The target is the large subunit of molybdopterin converting factor from Corynebacterium, an enzyme of molybdenum cofactor synthesis. The site spans several strands, parts of neighbouring helices and the loops near the target's C-terminus.

Target sequence: MSTNPADPSYVAQDTGVLLGAEISNQPLQAPDISTPTMGAVVRFDGIVRNHDGGHGGVELLTYTCHPSAPQRIQEVAEEVLKDHPDVRLWCAHRIGDLQVGDAAFIVLAASAHRQAAFDAASTLADRVKAEVPIWKEQQFNDGNATWVGLE

The starting design is a 66-residue minibinder: MTPKELRELNEKLLKAAAKRAEKRGFTVTYSKLSPALAFLERKDGLRLWVWAENGRIKIAEAPDDY

Here is the predicted structure of the unmutated complex.
């Protein structure tokens, strides 16, 4: 464990850390991802909006997920960290009933360098949205008109 | 029906739904953890999850960009 700032390992000792990757049925509580060795922190908040599909007046949005989602979000985050080893990472996605202004999804990335933090945060957000089976709960009788014929 | 027979049915149903989706312009990515679950993307940006459970196909919209 280095205490010498001129030592290359001084910064490196704080990198390559996944602080968590979670699916939570409670309001999301982001940890403090920073350390004195990290000069850049990037945070992304996916916030429930007051409209959906071009309709205003959205007040409640329900997320649910496939039983495999808790394992998938951890695997995705670990893979992103492997590809971005110079960062500290965390993310969580909320499930259940959310109101306008609630955070549905939070990503944190910290690094010594701005571009590394941005790249890791962007990659993790993109991959969670594409690879972790979390979805909006549908309530329509014949499915959404968008999906006619896939059943 | 045995649990094994149900799993096999669900997988067959999912594969059939995926083929229908491909014909409708979706790119299909099968889940690494669940053989009866797939992610569907269309070039206009539409993204769906499709899965099979209890001998039925289920479909849901992936989260929007927020």
């Amino acid at each position: 464990m280095s205490t010498n700032p001129a030592d290359p390992s001084y910064v490196a000792q704080d990198t390559g850390v996944l602080l968590g990757a979670e699916i939570s049925n409670q309001p999301l509580q982001a940890p403090d991802i920073s350390t004195p060795t990290m000069g850049a922190v990037v945070r992304f908040d996916g916030i429930v909006r007051n409209h959906d599909g071009g309709h205003g007046g959205v007040e409640l949005l329900t997320y649910t997920c496939h039983p495999s989602a808790p394992q998938r979000i951890q695997e995705v985050a670990e893979e992103v960290l492997k590809d971005h080893p110079d960062v500290r990472l965390w993310c969580a996605h909320r499930i259940g009933d959310l109101q306008v202004g609630d955070a549905a999804f939070i990503v944190l990335a910290a690094s010594a360098h701005r571009q590394a933090a941005f790249d890791a945060a962007s990659t993790l957000a993109d991959r969670v949205k594409a690879e972790v089976p979390i979805w909006k709960e549908q309530q329509f009788n014949d499915g959404n008109a968008t999906w006619v014929g896939l059943e | 029906m045995t649990p094994k027979e149900l799993r096999e049915l669900n997988e067959k149903l999912l594969k059939a739904a995926a083929k229908r989706a491909e014909k409708r312009g979706f790119t299909v990515t099968y889940s690494k953890l669940s053989p009866a679950l797939a992610f569907l993307e269309r070039k206009d940006g539409l993204r769906l999850w499709v899965w099979a459970e209890n001998g039925r196909i289920k479909i849901a919209e992936a989260p929007d960009d927020y």

Its fourth strand pairs with the target backbone at K136, its second and third strands cover the target around P133 and W135, and its tail reaches toward target H93 and F105. All structures here, and the direction of every change in binding, come from computation without experimental confirmation. Each candidate mutates the binder and is compared with the baseline, the best design so far.

## Candidate 1

What happens with L37R in the second strand and D64S in the tail?

Result: The pair is predicted to destabilize the complex severely. Binder L37 rests against target H66 and P133 in the baseline, and binder D64 forms a salt bridge with target K136. The mutant cannot be placed reliably, so the cause is uncertain: a charge at a nonpolar contact, the missing acid, or both.

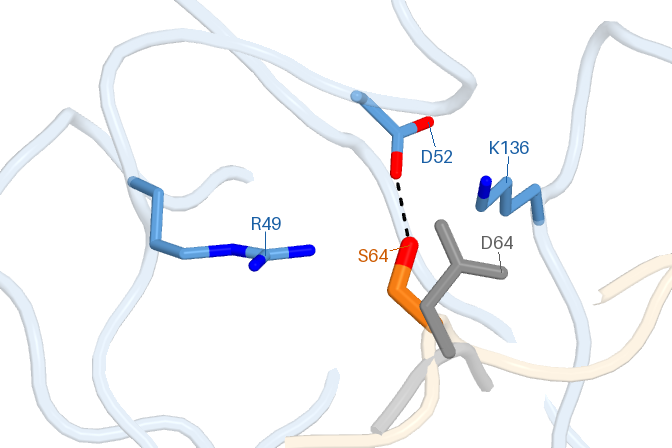
D64S beside target R49, D52 and K136, with the old side chain gray, the new one orange and target residues blue. The close-ups each come from a single predicted structure, whose polar contacts are dashed; some don't hold up in repeat predictions, and the text doesn't count them.

## Candidate 2

How does R20I, in the first helix, fare?

Result: Predicted stability is about the same. The arginine hydrogen-bonds to the target backbone at L150 and E151, whereas isoleucine finds no lasting partner. Those bonds seem dispensable, though new salt bridges elsewhere may compensate.

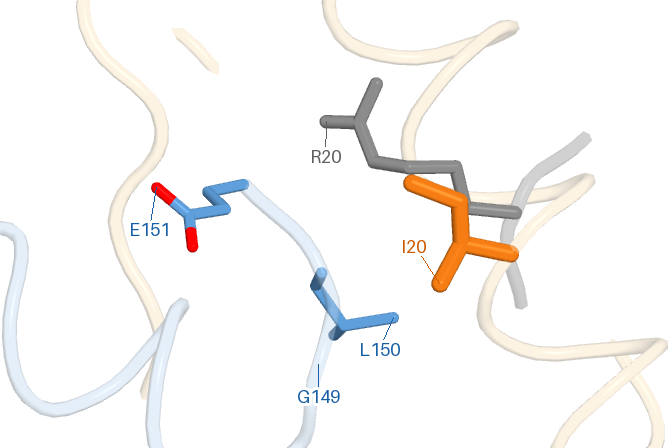
R20I near target G149, L150 and E151.

## Candidate 3

What about A21M in the first helix with A60N in the fourth strand?

Result: The complex is predicted to be roughly as stable as before. Methionine reaches target L150, which alanine only grazes. Asparagine keeps the contact with target W135, adds F140 and hydrogen-bonds to the K136 backbone. Binder L48 and I59 lose target W147, perhaps cancelling these gains.

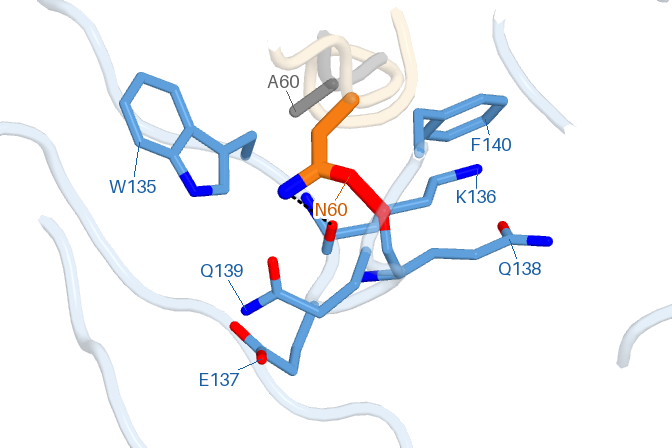
A60N beside target W135, K136 and F140.

## Candidate 4

Do F26L in a loop and L40I in the second strand change anything?

Result: No real shift in stability is predicted. Position 26 trades a glancing contact with target L150 for one with V148, while I40 meets L150 more fully than leucine does. Exchanging nonpolar side chains at this edge seems to matter little.

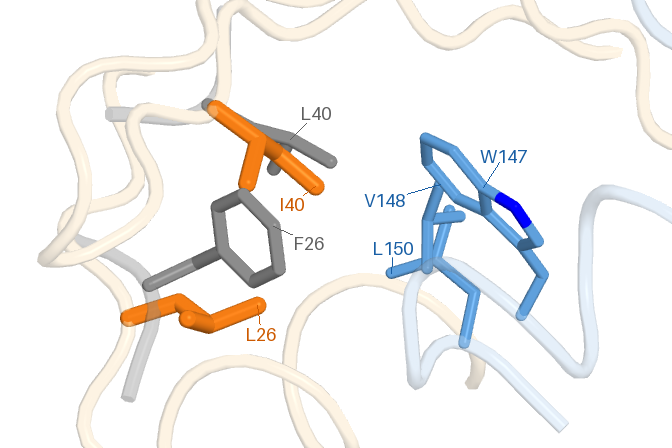
F26L and L40I near target W147, V148 and L150.

## Candidate 5

What follows from L37D and F39W, both in the second strand?

Result: Strong destabilization is predicted, and no dependable binding arrangement emerges. In the baseline, binder L37 covers target H66 and P133, and binder F39 lies against target A130. Burying an acid is costly, and tryptophan could crowd A130, but the two effects cannot be separated.

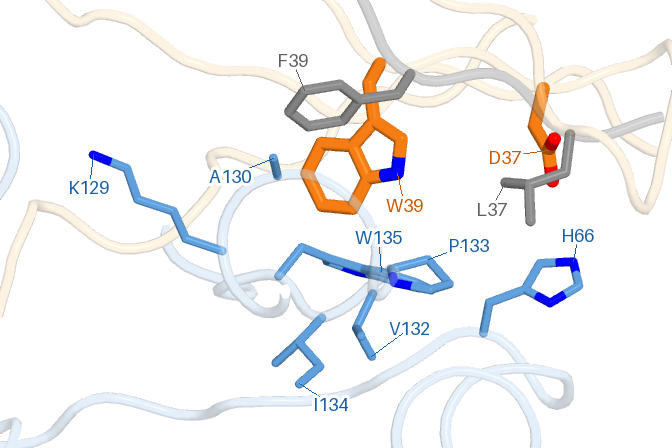
L37D and F39W beside target H66, A130 and P133.

## Candidate 6

What does L46Y do in the third strand?

Result: It is predicted to leave stability essentially unchanged. Leucine only brushes target T146, while the larger tyrosine leans against target W147. This added aromatic contact brings no evident benefit.

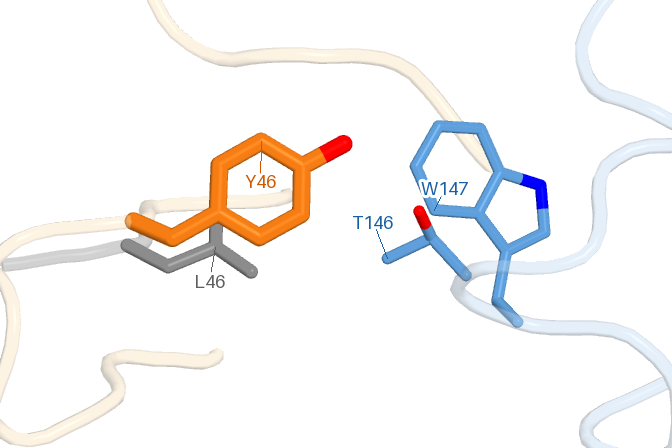
L46Y near target T146 and W147.

## Candidate 7

How does the complex respond to L33W in the loop before the second strand and A62W in the tail?

Result: These mutations are predicted to destabilize it. Binder L33 lies along a target helix, touching S68, Q71, R72 and E75; tryptophan retains only R72 and a hydrogen bond to S68. Binder W62 reaches the target backbone at K129, A130 and Q139, well beyond alanine's slight contacts, while binder F39 loses target A130. The bulky rings may displace useful packing.

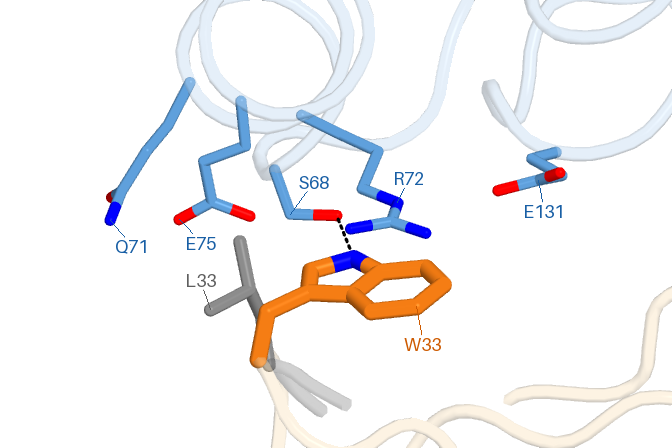
L33W beside target S68, Q71, R72 and E75.

## Candidate 8

And L33Q in that loop, with L37H in the second strand?

Result: The prediction is a less stable complex. Glutamine keeps none of leucine's steady contacts with the target helix, and histidine holds target P133 but loses H66. Both changes make nonpolar contact residues more polar, and either could be responsible.

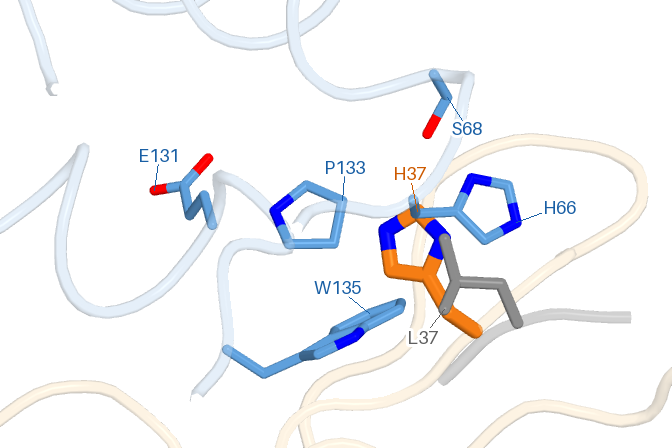
L37H beside target H66, P133 and W135.

## Candidate 9

Where do W49Y in the third strand and D64A in the tail lead?

Result: Together they are predicted to destabilize the complex greatly. Binder W49 spans target E131, V132, P133 and W135; the smaller tyrosine keeps the last two and hydrogen-bonds to the V132 backbone. Alanine cannot form the salt bridge to target K136, and the binder shifts position. The broad ring, the acid or both may hold it in place.

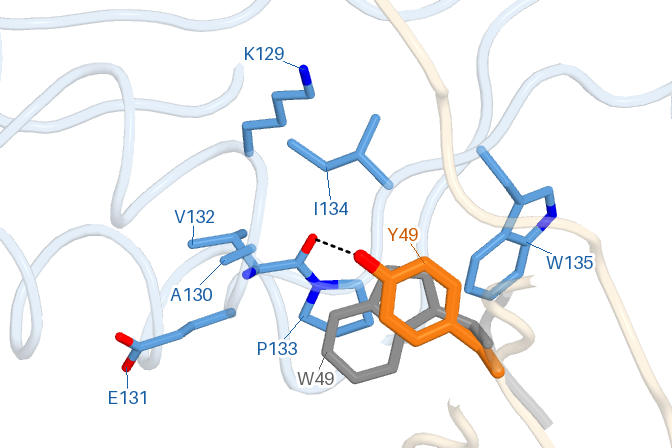
W49Y beside target E131, V132, P133 and W135.

## Candidate 10

What is the effect of R20T in the first helix and W51Y in the third strand?

Result: Little changes in predicted stability. Threonine replaces arginine's backbone hydrogen bonds with packing against target G149 and L150. Tyrosine gives up target H66 but stays against W135, suggesting that a smaller ring suffices at binder position 51.

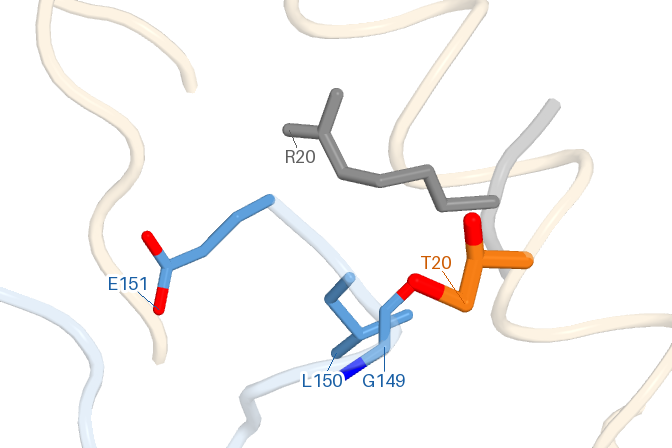
R20T near target G149, L150 and E151.

## Candidate 11

How do L33V in the loop and D65N in the tail compare with the baseline?

Result: They are predicted to stabilize the complex, and both are carried forward. Valine keeps only target R72 among leucine's partners. Aspartate 65 hardly meets target R49, whereas neutral asparagine touches target L61 and hydrogen-bonds to Y63. Removing a charge may help the tail settle, but neither mutation is tested alone.

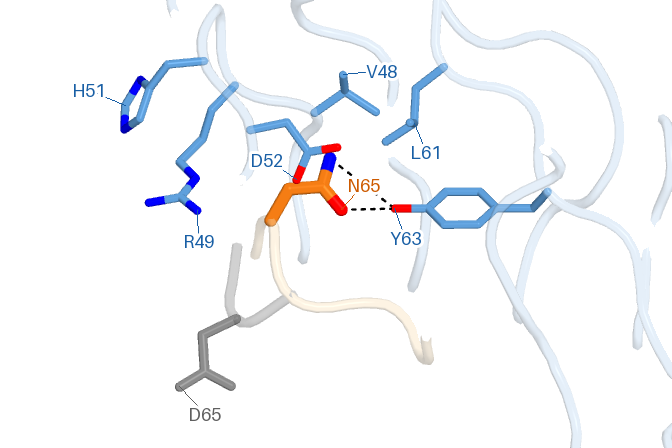
D65N near target R49, L61 and Y63, with the old binder laid onto the new pose.

## Candidate 12

Does R7K, early in the first helix, make a difference?

Result: Stability is predicted to hold level. Neither side chain has a persistent target contact, and the positive charge is preserved, so the interface has little to respond to.

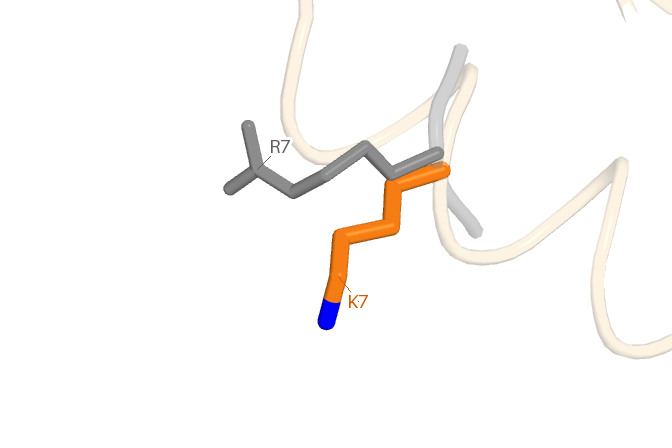
R7K, with no target residue close enough to be drawn.

## Candidate 13

What comes of S34V in the loop and L40A in the second strand?

Result: A more stable complex is predicted, and both mutations join the baseline. Serine only skims target H66 and S68, while valine sits against S68 and R72, whose long side chain offers nonpolar surface. Alanine gives up a marginal contact with target L150. Binder K32 also loses its proximity to the like charges of target R72 and R127, and binder D64 gains a salt bridge with target R49.

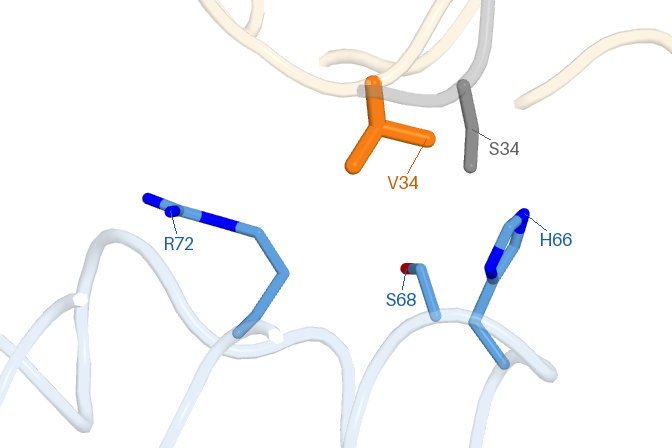
S34V beside target H66, S68 and R72.

## Candidate 14

What if V34D in the loop accompanies A60H in the fourth strand?

Result: The pair is predicted neither to stabilize nor to destabilize the complex appreciably. Aspartate leaves target S68 and R72 to hydrogen-bond with H66. Histidine keeps alanine's contact with target W135 and adds a hydrogen bond to it. These polar bonds may make up for the lost valine packing.

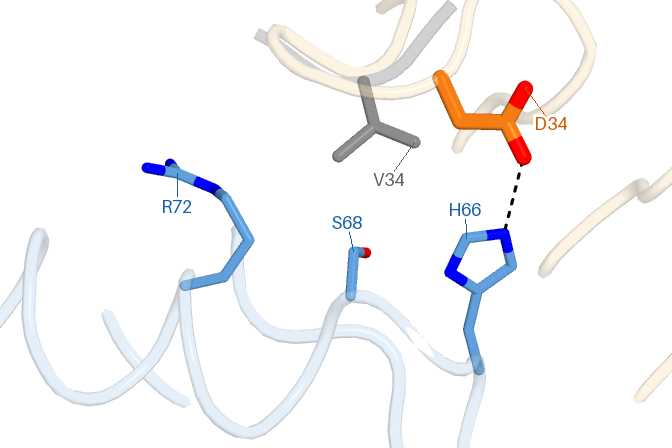
V34D beside target H66, S68 and R72.

## Candidate 15

What does V34S do alone, restoring the original loop residue?

Result: The reversal is predicted to destabilize the complex. Serine hydrogen-bonds to target S68 but loses valine's packing against S68 and R72. Binder K32 returns near the target arginines, and the salt bridge from binder D64 to target R49 disappears. Since binder A40 remains, this isolates valine's advantage over serine, plausibly through both packing and loop placement.

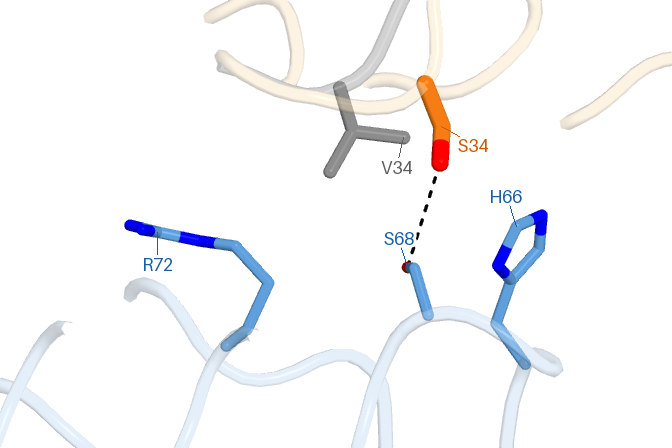
V34S beside target H66, S68 and R72.

## Candidate 16

How does N65I fare in the tail?

Result: Isoleucine is predicted to stabilize the complex, and it enters the baseline. Asparagine by now lies against target G46 and I47; isoleucine keeps both and adds A104, although binder Y66 loses target F44. A branched hydrocarbon probably suits this nonpolar strand surface better than an amide does.

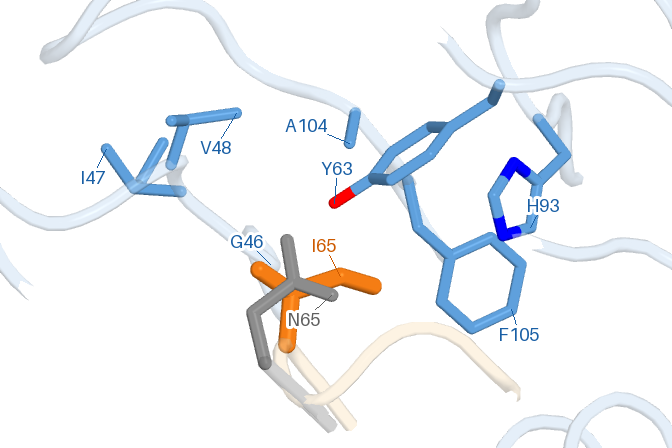
N65I beside target G46, I47 and A104.

## Candidate 17

What does L37P do in the second strand?

Result: A large loss of stability is predicted. Proline touches target H66, P133 and W135, where leucine now touches only P133, so the local contacts do not explain it. Proline lacks a backbone NH and fits strands poorly, and it may distort the neighbouring loop, where binder V34 loses target R72.

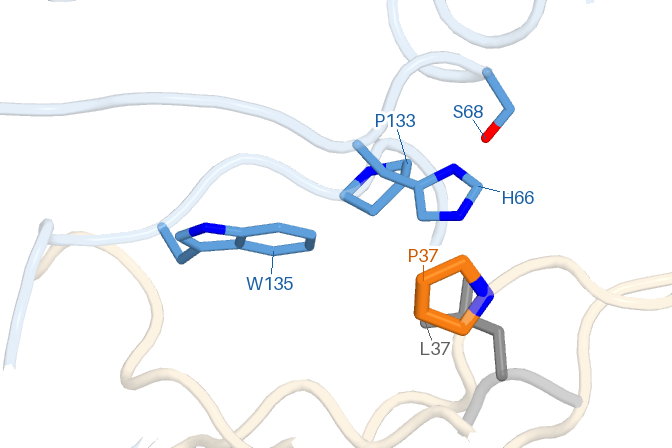
L37P beside target H66, P133 and W135.

## Candidate 18

How do L37V and F39Q, both in the second strand, turn out?

Result: Predicted stability stays close to the baseline. Valine, nonpolar and well suited to strands, contacts target H66 instead of P133. Glutamine replaces phenylalanine's packing against target K129 and A130 with a hydrogen bond to the K129 backbone, apparently an even trade overall.

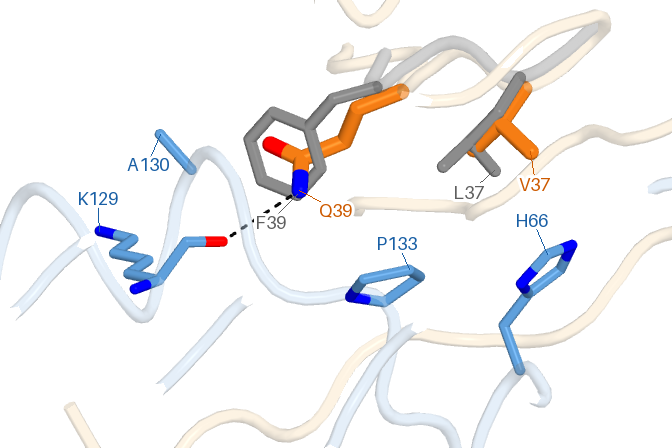
L37V and F39Q beside target H66, K129, A130 and P133.

## What the target wants

The best design is candidate 16, which differs from the start by L33V, S34V, L40A and D65I. Its interface is modelled with confidence, and it is predicted to form a far more stable complex.

Final sequence: MTPKELRELNEKLLKAAAKRAEKRGFTVTYSKVVPALAFAERKDGLRLWVWAENGRIKIAEAPDIY

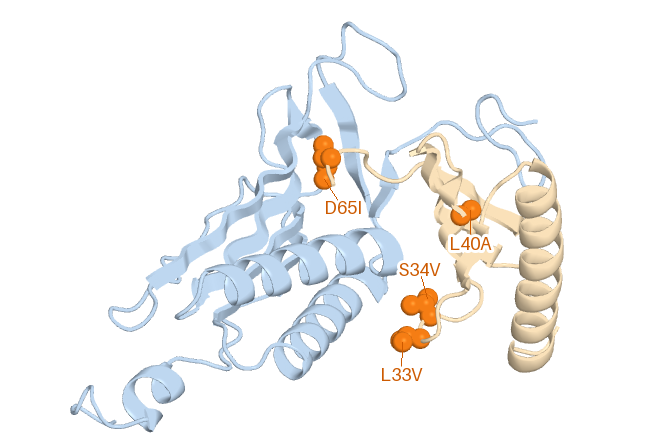
The whole final complex, with the target pale blue, the binder pale orange and the side chains that differ from the start as orange spheres.

The predictions favor a central patch in which binder W49 covers the target from A130 to P133 and at W135, with an aromatic residue at 51 and leucine or valine at 37. Beside it, binder E61 pairs with the backbone of target K136 and bridges to its charge. Binder Y66 meets target H93 and F105. Neither of these two is varied, so their importance is inferred from structure alone.

On the flanks, the predictions favor compact nonpolar side chains: valines at 33 and 34 against target R72, and isoleucine at 65 against target G46, I47 and A104. The evidence is cleanest at 34 and 65, though aspartate at 34 is tolerated alongside A60H.

Proline at 37 is the clearest thing to avoid. Charged or polar residues there, tryptophan or glutamine at 33, shrinking W49 and removing the acid at 64 all accompany predicted losses, but only in paired mutations. Changes in the first helix and around target W147 and L150 bring no predicted gain by themselves, even when they add contacts.